The target is a tellurium resistance protein from Sporomusaceae, or possibly one domain of it, with the sequence: MSFFDKIDMTKKTKIPAAINLTKSGDSHAIDLTKKTGELRVNLQWDSTIEKKGMFSFLSKSTLDLDLGCMYRLKDGSQGVIQALGELFGSLSSSPYIALDKDDRTGLSADGENLRFTKMEALDFVIVFAYIYEGAPNWESAKGVVTVKQQNGADIIIRLDNPDKGKIMCGLIKIENKNQQLVVTKLERYFGGHKELDKAYGFGFNWTAGKK

The starting design is a 73-residue minibinder with the sequence: SRERRIRELERKLRAVEERERHVERLAAEAGPDGDTSDDARDRDGRRKHYVPIGNNAEYIAELRRQLAEARAQ

Predicted complex (target, then binder):
């Protein structure tokens, strides 16, 4: 390992000043005219909730959040990335968006990850989290969304306004405007995929599927 | 060039058609879809889950039109 790799102070000290999107509607723009690299949307939630059998009186179940997105590209194509239906996407071909498959490595504690390798191809994206089974327990999960830029600051969105009784959460909106990729905190809760779609105007047709 | 345009259109068409066929296979395995509300339940009382299907039909038709046009030059 070279000396500058170990002590690259420009990278380590330049930013830990993360950008917090505190209220719904707060946003941050990523400049697409610069070298931006890969964008990664990470969702983490409190792992003690998954093991709350230690404090859970009935030990009903672990909370399992599924990360995904609804997207439209500049070329007019659109779709959904989610584990349900095995719609994992692709980083090397359209849509240049992919959900990490089951992470069985020692790094599985990193939550769920959605990766974007061609940000300029995006038109409009809604990133969501979904509770596949069980009662919604967003308050206990204390979910945190981190948008990681290869050459920029982390953008942090905390889920701090949960809606009891909803299984779908629109986390962030990503819009391609004026050579900028604008990331906006949503934290808006829905009854499911169809309500989320209707709210943001994709117009998908839906059919039943199995995980 | 014309050839590069044709290859680009063919690549895009292949990708979207494969994705649509994938979802069609999963829908056929799940059986007919009766109740499509977000709170729908199956026969065992479990929450039904949804995937998008047929959402790119117009996009596919347009790609095919452009490809035919490019080939006819």
């Amino acid at each position: 390992m070279s000396f500058f790799d170990k002590i690259d102070m420009t990278k380590k000290t330049k930013i830990p000043a993360a950008i917090n999107l505190t209220k719904s509607g707060d946003s941050h723009a990523i400049d697409l005219t610069k070298k931006t690299g890969e964008l990664r949307v990470n969702l983490q939630w409190d792992s003690t909730i998954e093991k709350k059998g230690m404090f859970s009186f009935l030990s009903k179940s672990t909370l399992d959040l599924d990360l995904g997105c609804m997207y439209r590209l500049k070329d007019g194509s659109q779709g959904v990335i989610q584990a349900l239906g095995e719609l994992f996407g692709s980083l090397s071909s359209s849509p240049y968006i992919a959900l990490d498959k089951d992470d069985r490595t020692g790094l599985s504690a990193d939550g769920e990850n959605l990766r974007f390798t061609k940000m300029e191809a995006l038109d409009f994206v809604i990133v969501f989290a979904y509770i596949y089974e069980g009662a919604p327990n967003w308050e206990s999960a204390k979910g945190v969304v981190t948008v990681k830029q290869q050459n920029g600051a982390d953008i942090i969105i905390r889920l701090d306004n949960p809606d009891k009784g909803k299984i779908m959460c629109g986390l962030i909106k990503i819009e391609n405007k004026n050579q900028q990729l604008v990331v906006t905190k949503l934290e808006r809760y829905f009854g499911g995929h169809k309500e989320l779609d209707k709210a943001y105007g994709f117009g998908f047709n839906w059919t039943a599927g199995k995980k | 060039s014309r050839e590069r345009r044709i290859r680009e259109l063919e690549r895009k068409l292949r990708a979207v058609e494969e994705r649509e066929r994938h979802v069609e296979r999963l829908a056929a395995e799940a059986g007919p879809d009766g109740d499509t509300s977000d709170d729908a339940r199956d026969r065992d009382g479990r929450r039904k889950h949804y995937v998008p299907i047929g959402n790119n039909a117009e996009y596919i038709a347009e790609l095919r039109r452009q490809l035919a046009e490019a080939r006819a030059q």

The site combines strands, loops and a short helical stretch of the target. Binder residues 49 to 53 run alongside target residues 205 to 209 and pair with them through backbone hydrogen bonds, near the target's hydrophobic V80, L87, F204 and W206. The long binder loop before this segment reaches target Y132 and the stretch from G191 to E195. The binder's first helix passes over target G85, and its second meets target D75 to S77. All structures here, and the effect of every swap, are computed rather than measured. Each round alters the binder and is compared with the reference, the best design so far, which at first is the starting design.

After K12->M, the binder is predicted to hold the target about as tightly as the reference does. Both lysine and methionine only graze target D75 from the first helix. The positive charge therefore seems to contribute little in this design, and the reference is unchanged.

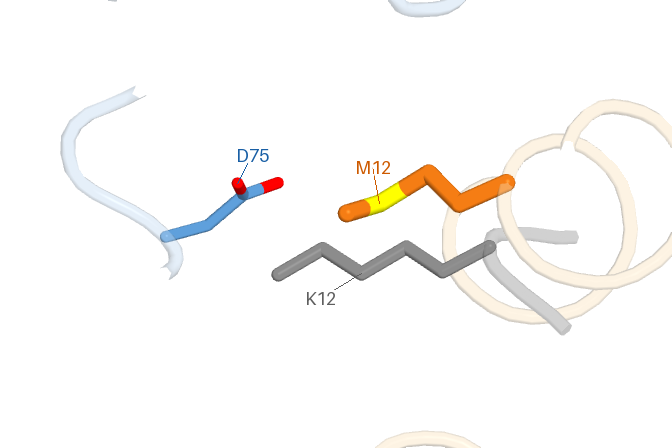
The K12->M swap beside target D75, with the old side chain in gray, the new one in orange and the target in blue. These views use one predicted model apiece and draw its polar contacts as dashes; the discussion ignores those that don't recur across predictions.

In the E29->Q variant, predicted recognition of the target is intact. The glutamate, also in the first helix, lies at the fringe of target K210, and the neutral glutamine has no lasting partner. So marginal a contact is apparently dispensable, but the swap brings no gain and is not kept.

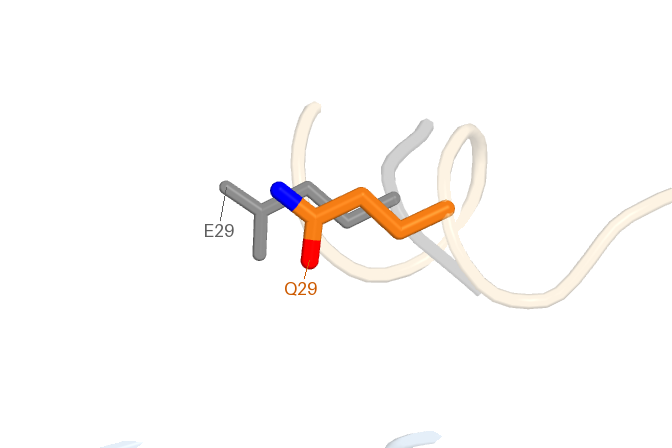
The E29->Q swap, with no target residue near enough to be drawn.

With H49->W/Y50->L/N55->F, modelled binding appears unaffected. Binder W49 loses the histidine's hydrogen bond to the backbone of target Y132 but spreads onto G85, G209 and K210. In the binder's strand, L50 still lies against target K194, W206 and A208, and trades T207 for H193. In the following loop, F55 gives up a hydrogen bond to target N205 and rests against Q78, G79 and F204. Gains and losses may cancel, or each swap may be neutral. None is carried forward.

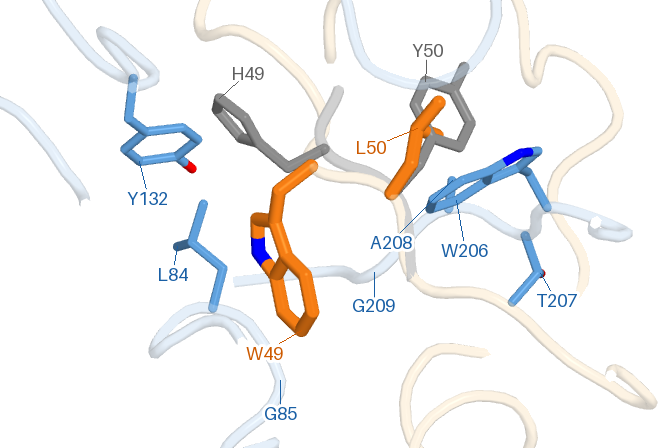
H49->W and Y50->L among target L84, G85, Y132 and W206 to G209.

After P52->L, the binder is expected to grip the target more loosely than the reference does. The proline sits in the binder's strand, nestled among target V80, L87, F204 and W206. The leucine variant cannot be placed reliably on the target, so its contacts are unknown. Hydrophobicity alone seems insufficient, and proline's compact ring or its restraint on the backbone may be what matters. P52 stays.

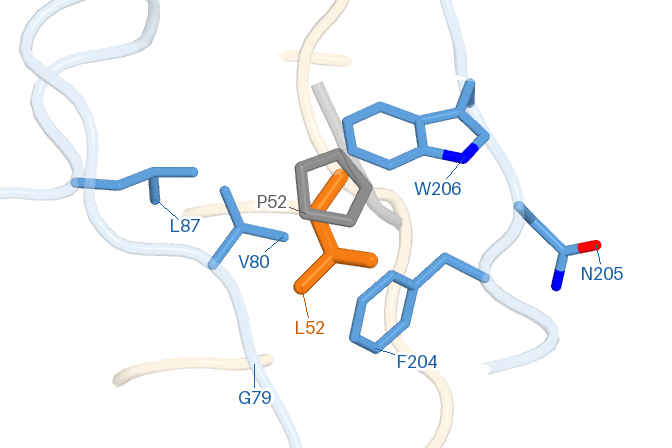
P52->L with target V80, L87, F204 and W206.

Computed recognition is poorer in the R19->H variant. From the first helix, the arginine only brushes target Y71, S94 and P95, and with histidine the prediction settles on no dependable arrangement of the complex. Such light contacts do not explain the loss, and R19 is retained.

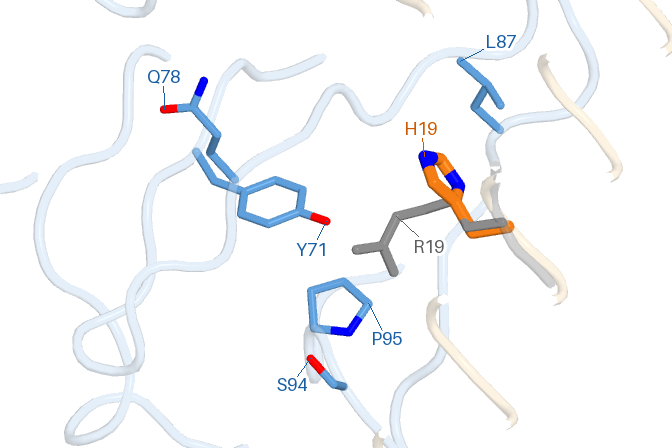
R19->H near target Y71, Q78, L87, S94 and P95.

In the presence of D39->G/R47->Y/H49->V, predicted binding is enhanced. All three lie in the binder's long loop. R47 hydrogen-bonds to the backbone of target Y132 and G134 and touches I167, whereas Y47 lies against I131, Y132 and I167 and pairs backbone to backbone with Y132. Binder V49 loses the histidine's hydrogen bond to target Y132, but preserves the packing against L84 and Y132 and the backbone bond to G209. G39 skims target I167 and G191, where the aspartate has no stable contact. Nearby, binder R46 gains contact with target Y132 and E133, while the binder's strand sheds some packing. An aromatic ring plausibly suits the nonpolar patch facing position 47, though no swap can be credited alone. This variant becomes the reference.

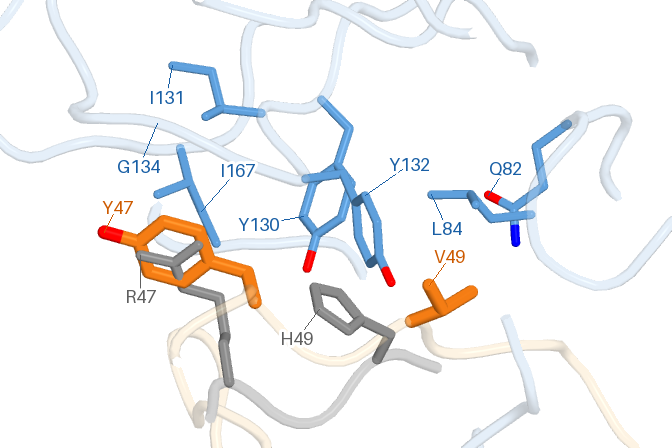
H49->V and R47->Y with target L84, I131, Y132, G134 and I167.

After G39->H, the modelled hold on the target is looser than that of the new reference. The histidine makes firmer contact with target G191, but its binder neighbour D38 loses a hydrogen bond to the backbone of target H193. Glycine may give the loop the freedom to seat D38 well, and it is kept.

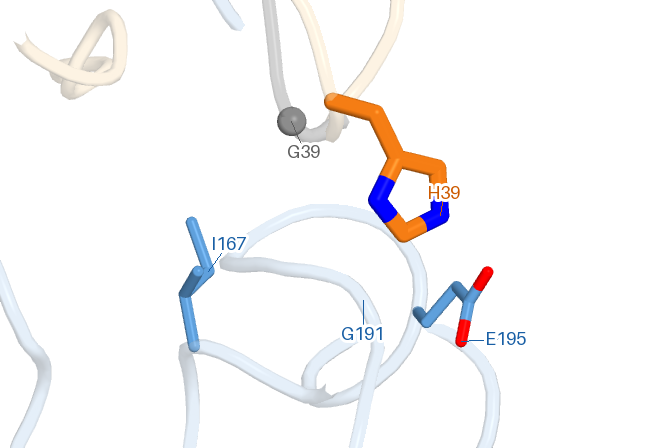
G39->H beside target I167, G191 and E195.

In the D42->Y/P52->T/N56->Q variant, recognition is predicted to be poorer. Both loop swaps add contacts: Y42 hydrogen-bonds to the backbone of target G209, and Q56 leans on target Q78 while keeping the bond to its backbone. In the strand, T52 gains a hydrogen bond to target N205 but leaves F204. Elsewhere, binder R46, K48 and I53 lose interactions with target E133, Y130 and N205, respectively. Removal of the proline is a reasonable suspect, given the leucine result, but this round does not isolate it. The reference stands.

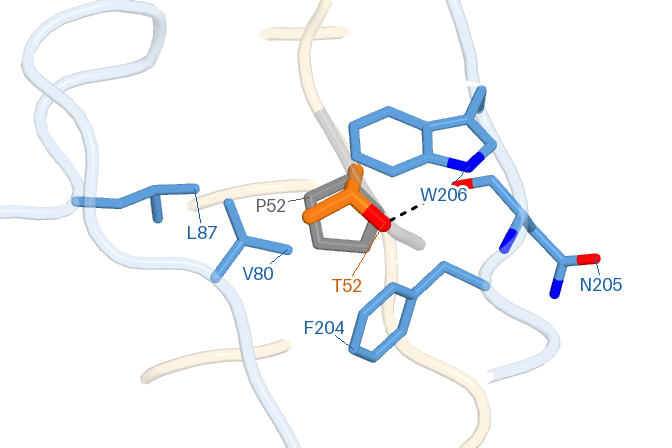
P52->T with target V80, L87, F204, N205 and W206.

With Y50->W in place, computed binding appears enhanced. The tyrosine of the reference touches target H193, W206 and A208 from the binder's strand. Tryptophan keeps these contacts and the backbone hydrogen bond to target Q82, and also covers K194 and T207. Binder V51 now rests on target T207 as well, although T36 loses a hydrogen bond to target K194. The larger ring probably fills the space between the target's helix and strand more completely. W50 joins the reference.

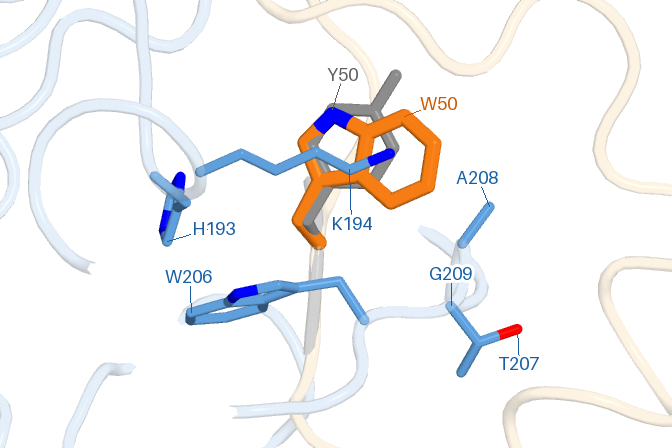
Y50->W against target H193, K194 and W206 to G209.

After D33->Y/Y47->R/I53->E, the binder is predicted to hold on far more loosely than the reference does. All three are loop positions. Binder D33 hydrogen-bonds to target T207 and the backbone of A208, whereas Y33 finds no steady partner. R47 still touches target Y132 and I167 and bonds to the nearby backbone, but its neighbours R46 and K48 lose contacts with target E133 and Y130. E53 maintains backbone pairing with target N205 without isoleucine's packing against it. Any of these losses could contribute, and all three swaps are dropped.

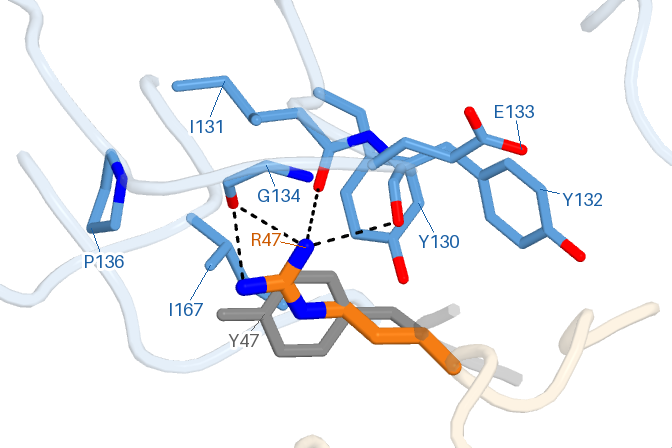
Y47->R with target Y130 to G134, P136 and I167.

Predicted recognition remains intact in the D44->E variant. The aspartate, in the long loop, forms a salt bridge with target K211 that the longer glutamate does not sustain, and binder H22 loses its bond to target E86. The salt bridge seems to be worth little, as is common for ion pairs on a protein surface. The reference keeps D44.

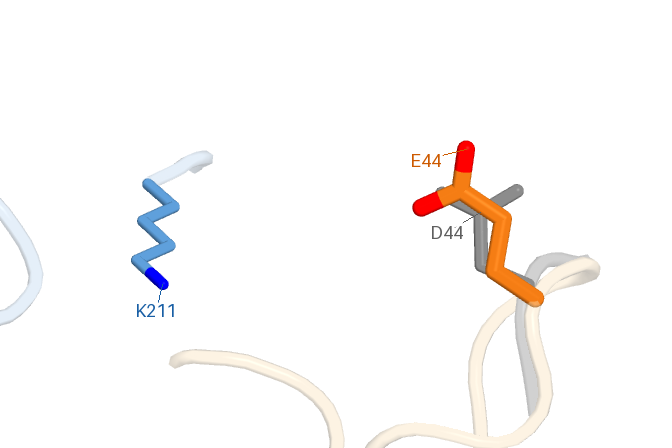
D44->E beside target K211.

In the presence of D38->N, modelled binding is diminished. This loop aspartate hydrogen-bonds to the backbone of target G192, H193, K194 and E195, where a helix begins. Asparagine loses that network and bonds to the E195 side chain instead. The exposed amide groups at the start of a helix favor a negative charge, which probably outweighs any repulsion between binder D38 and target E195. The aspartate stays.

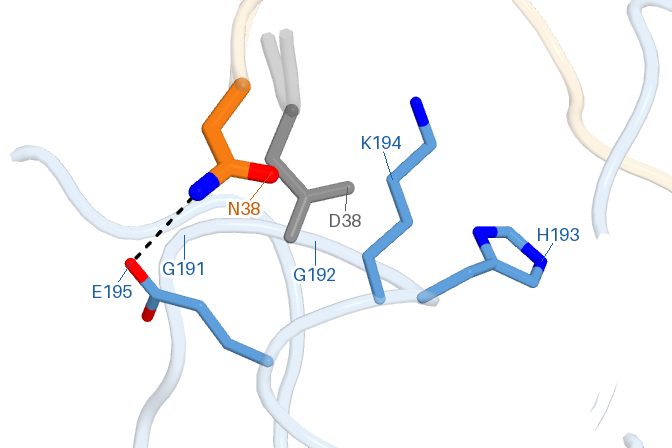
D38->N at target residues G191 to E195.

After H22->M, the expected hold on the target is weaker than the reference's. From the first helix, the histidine hydrogen-bonds to the backbone of target G85 and E86. Methionine cannot replace those bonds and only skirts target E86 and L87, and a salt bridge between binder K12 and target D75 also disappears. This stretch of backbone seems to prefer a polar partner, and H22 remains.

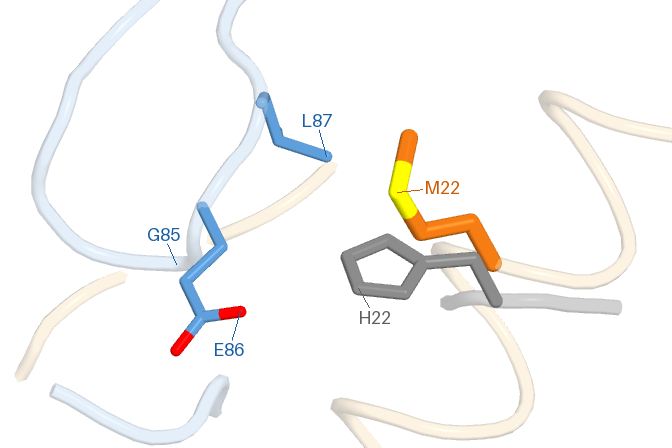
H22->M near target G85, E86 and L87.

In the N55->A variant, predicted recognition is far better. The asparagine, in the loop after the binder's strand, touches target F204 and hydrogen-bonds to the backbone of N205. Alanine gives up that bond but keeps the F204 contact, and its own backbone bonds to target Q78. Further away, binder L26, D33 and D42 gain packing against target L87, T207 and K211, respectively, while K12, H22 and I53 lose some interactions. A small side chain may let the loop settle more comfortably, although the contacts do not fully account for so large a gain. The variant becomes the reference.

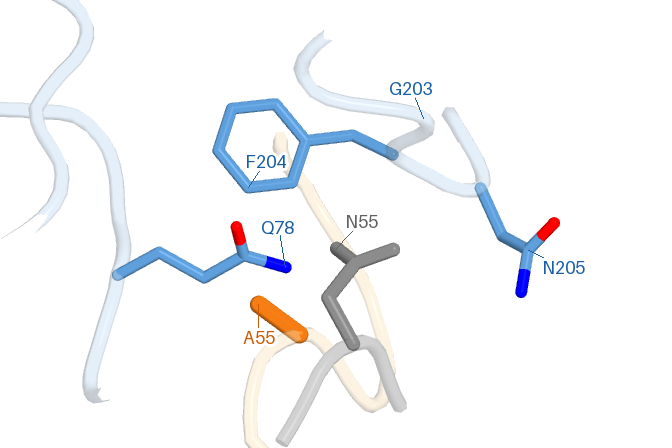
N55->A with target Q78, G203, F204 and N205.

With A30->L, computed binding appears diminished. The alanine of the first helix fits against target A208 and G209, whereas leucine merely grazes T207. Binder E29 loses the salt bridge it makes with target K210 in the reference, and D33 loses its hold on target T207. The helix apparently approaches too closely here to accommodate a larger side chain, and A30 is retained.

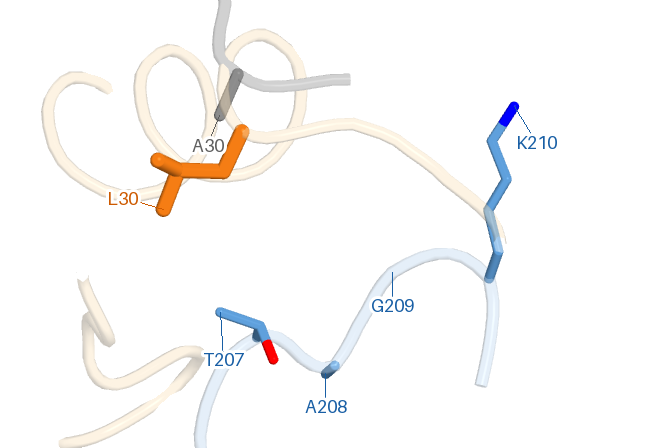
A30->L beside target T207 to K210.

After T36->W, the binder is predicted to hold the target less tightly than the reference does. This loop position keeps its backbone hydrogen bond to target K194, and the tryptophan adds packing against target T207, as do binder A27 and I53. However, binder D33 again parts from T207, and E29 from target K210. The bulky ring may displace polar interactions worth more than the packing it adds, and the swap is not kept.

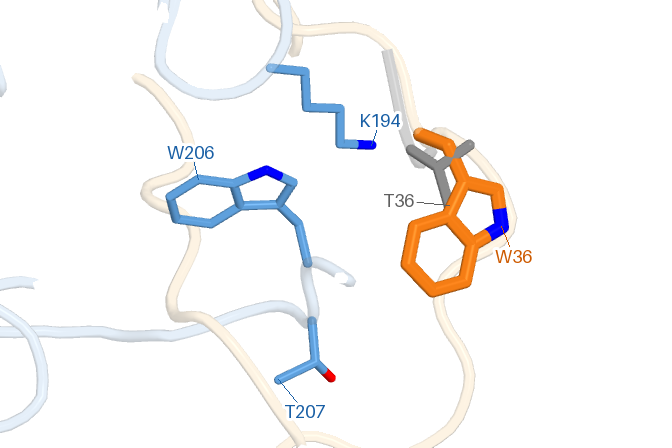
T36->W with target K194, W206 and T207.

The best design overall carries D39->G/R47->Y/H49->V/Y50->W/N55->A. It is predicted to bind far better than the starting design, through a confidently modelled interface, and its sequence is: SRERRIRELERKLRAVEERERHVERLAAEAGPDGDTSDGARDRDGRYKVWVPIGANAEYIAELRRQLAEARAQ

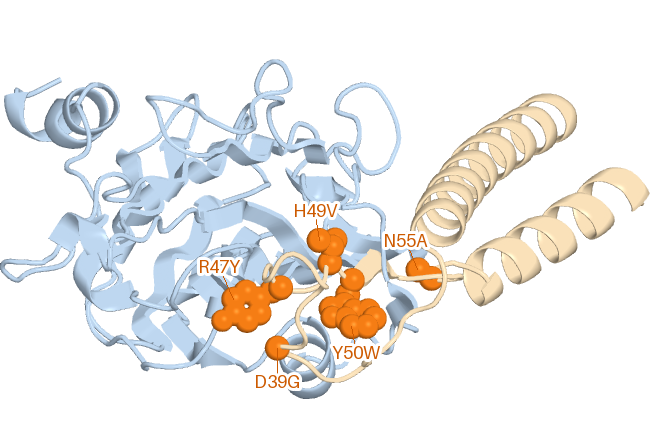
The whole final complex, with the target in pale blue, the binder in pale orange and the side chains that differ from the start as orange spheres.

Against this target, the predictions favor a binder whose residues 49 to 53 pair with the backbone of target N205, T207 and G209. On that segment they favor tryptophan at 50, spanning target H193, K194 and W206, and proline at 52, against V80, F204 and W206, followed by a small alanine at 55 beside target F204. In the long loop they favor aspartate at 38, facing the start of the target's helix, and the combination of glycine at 39, tyrosine at 47 and valine at 49, whose gain is seen only jointly. In the first helix they favor arginine at 19, a hydrogen-bonding histidine at 22 and a small residue at 30. They weigh against replacing the proline, neutralizing binder D38, adding bulk at 30, 36 or 39, and probably disturbing the bond between binder D33 and target T207. Added packing is favored at position 50, but elsewhere it often fails to repay the hydrogen bonds it displaces.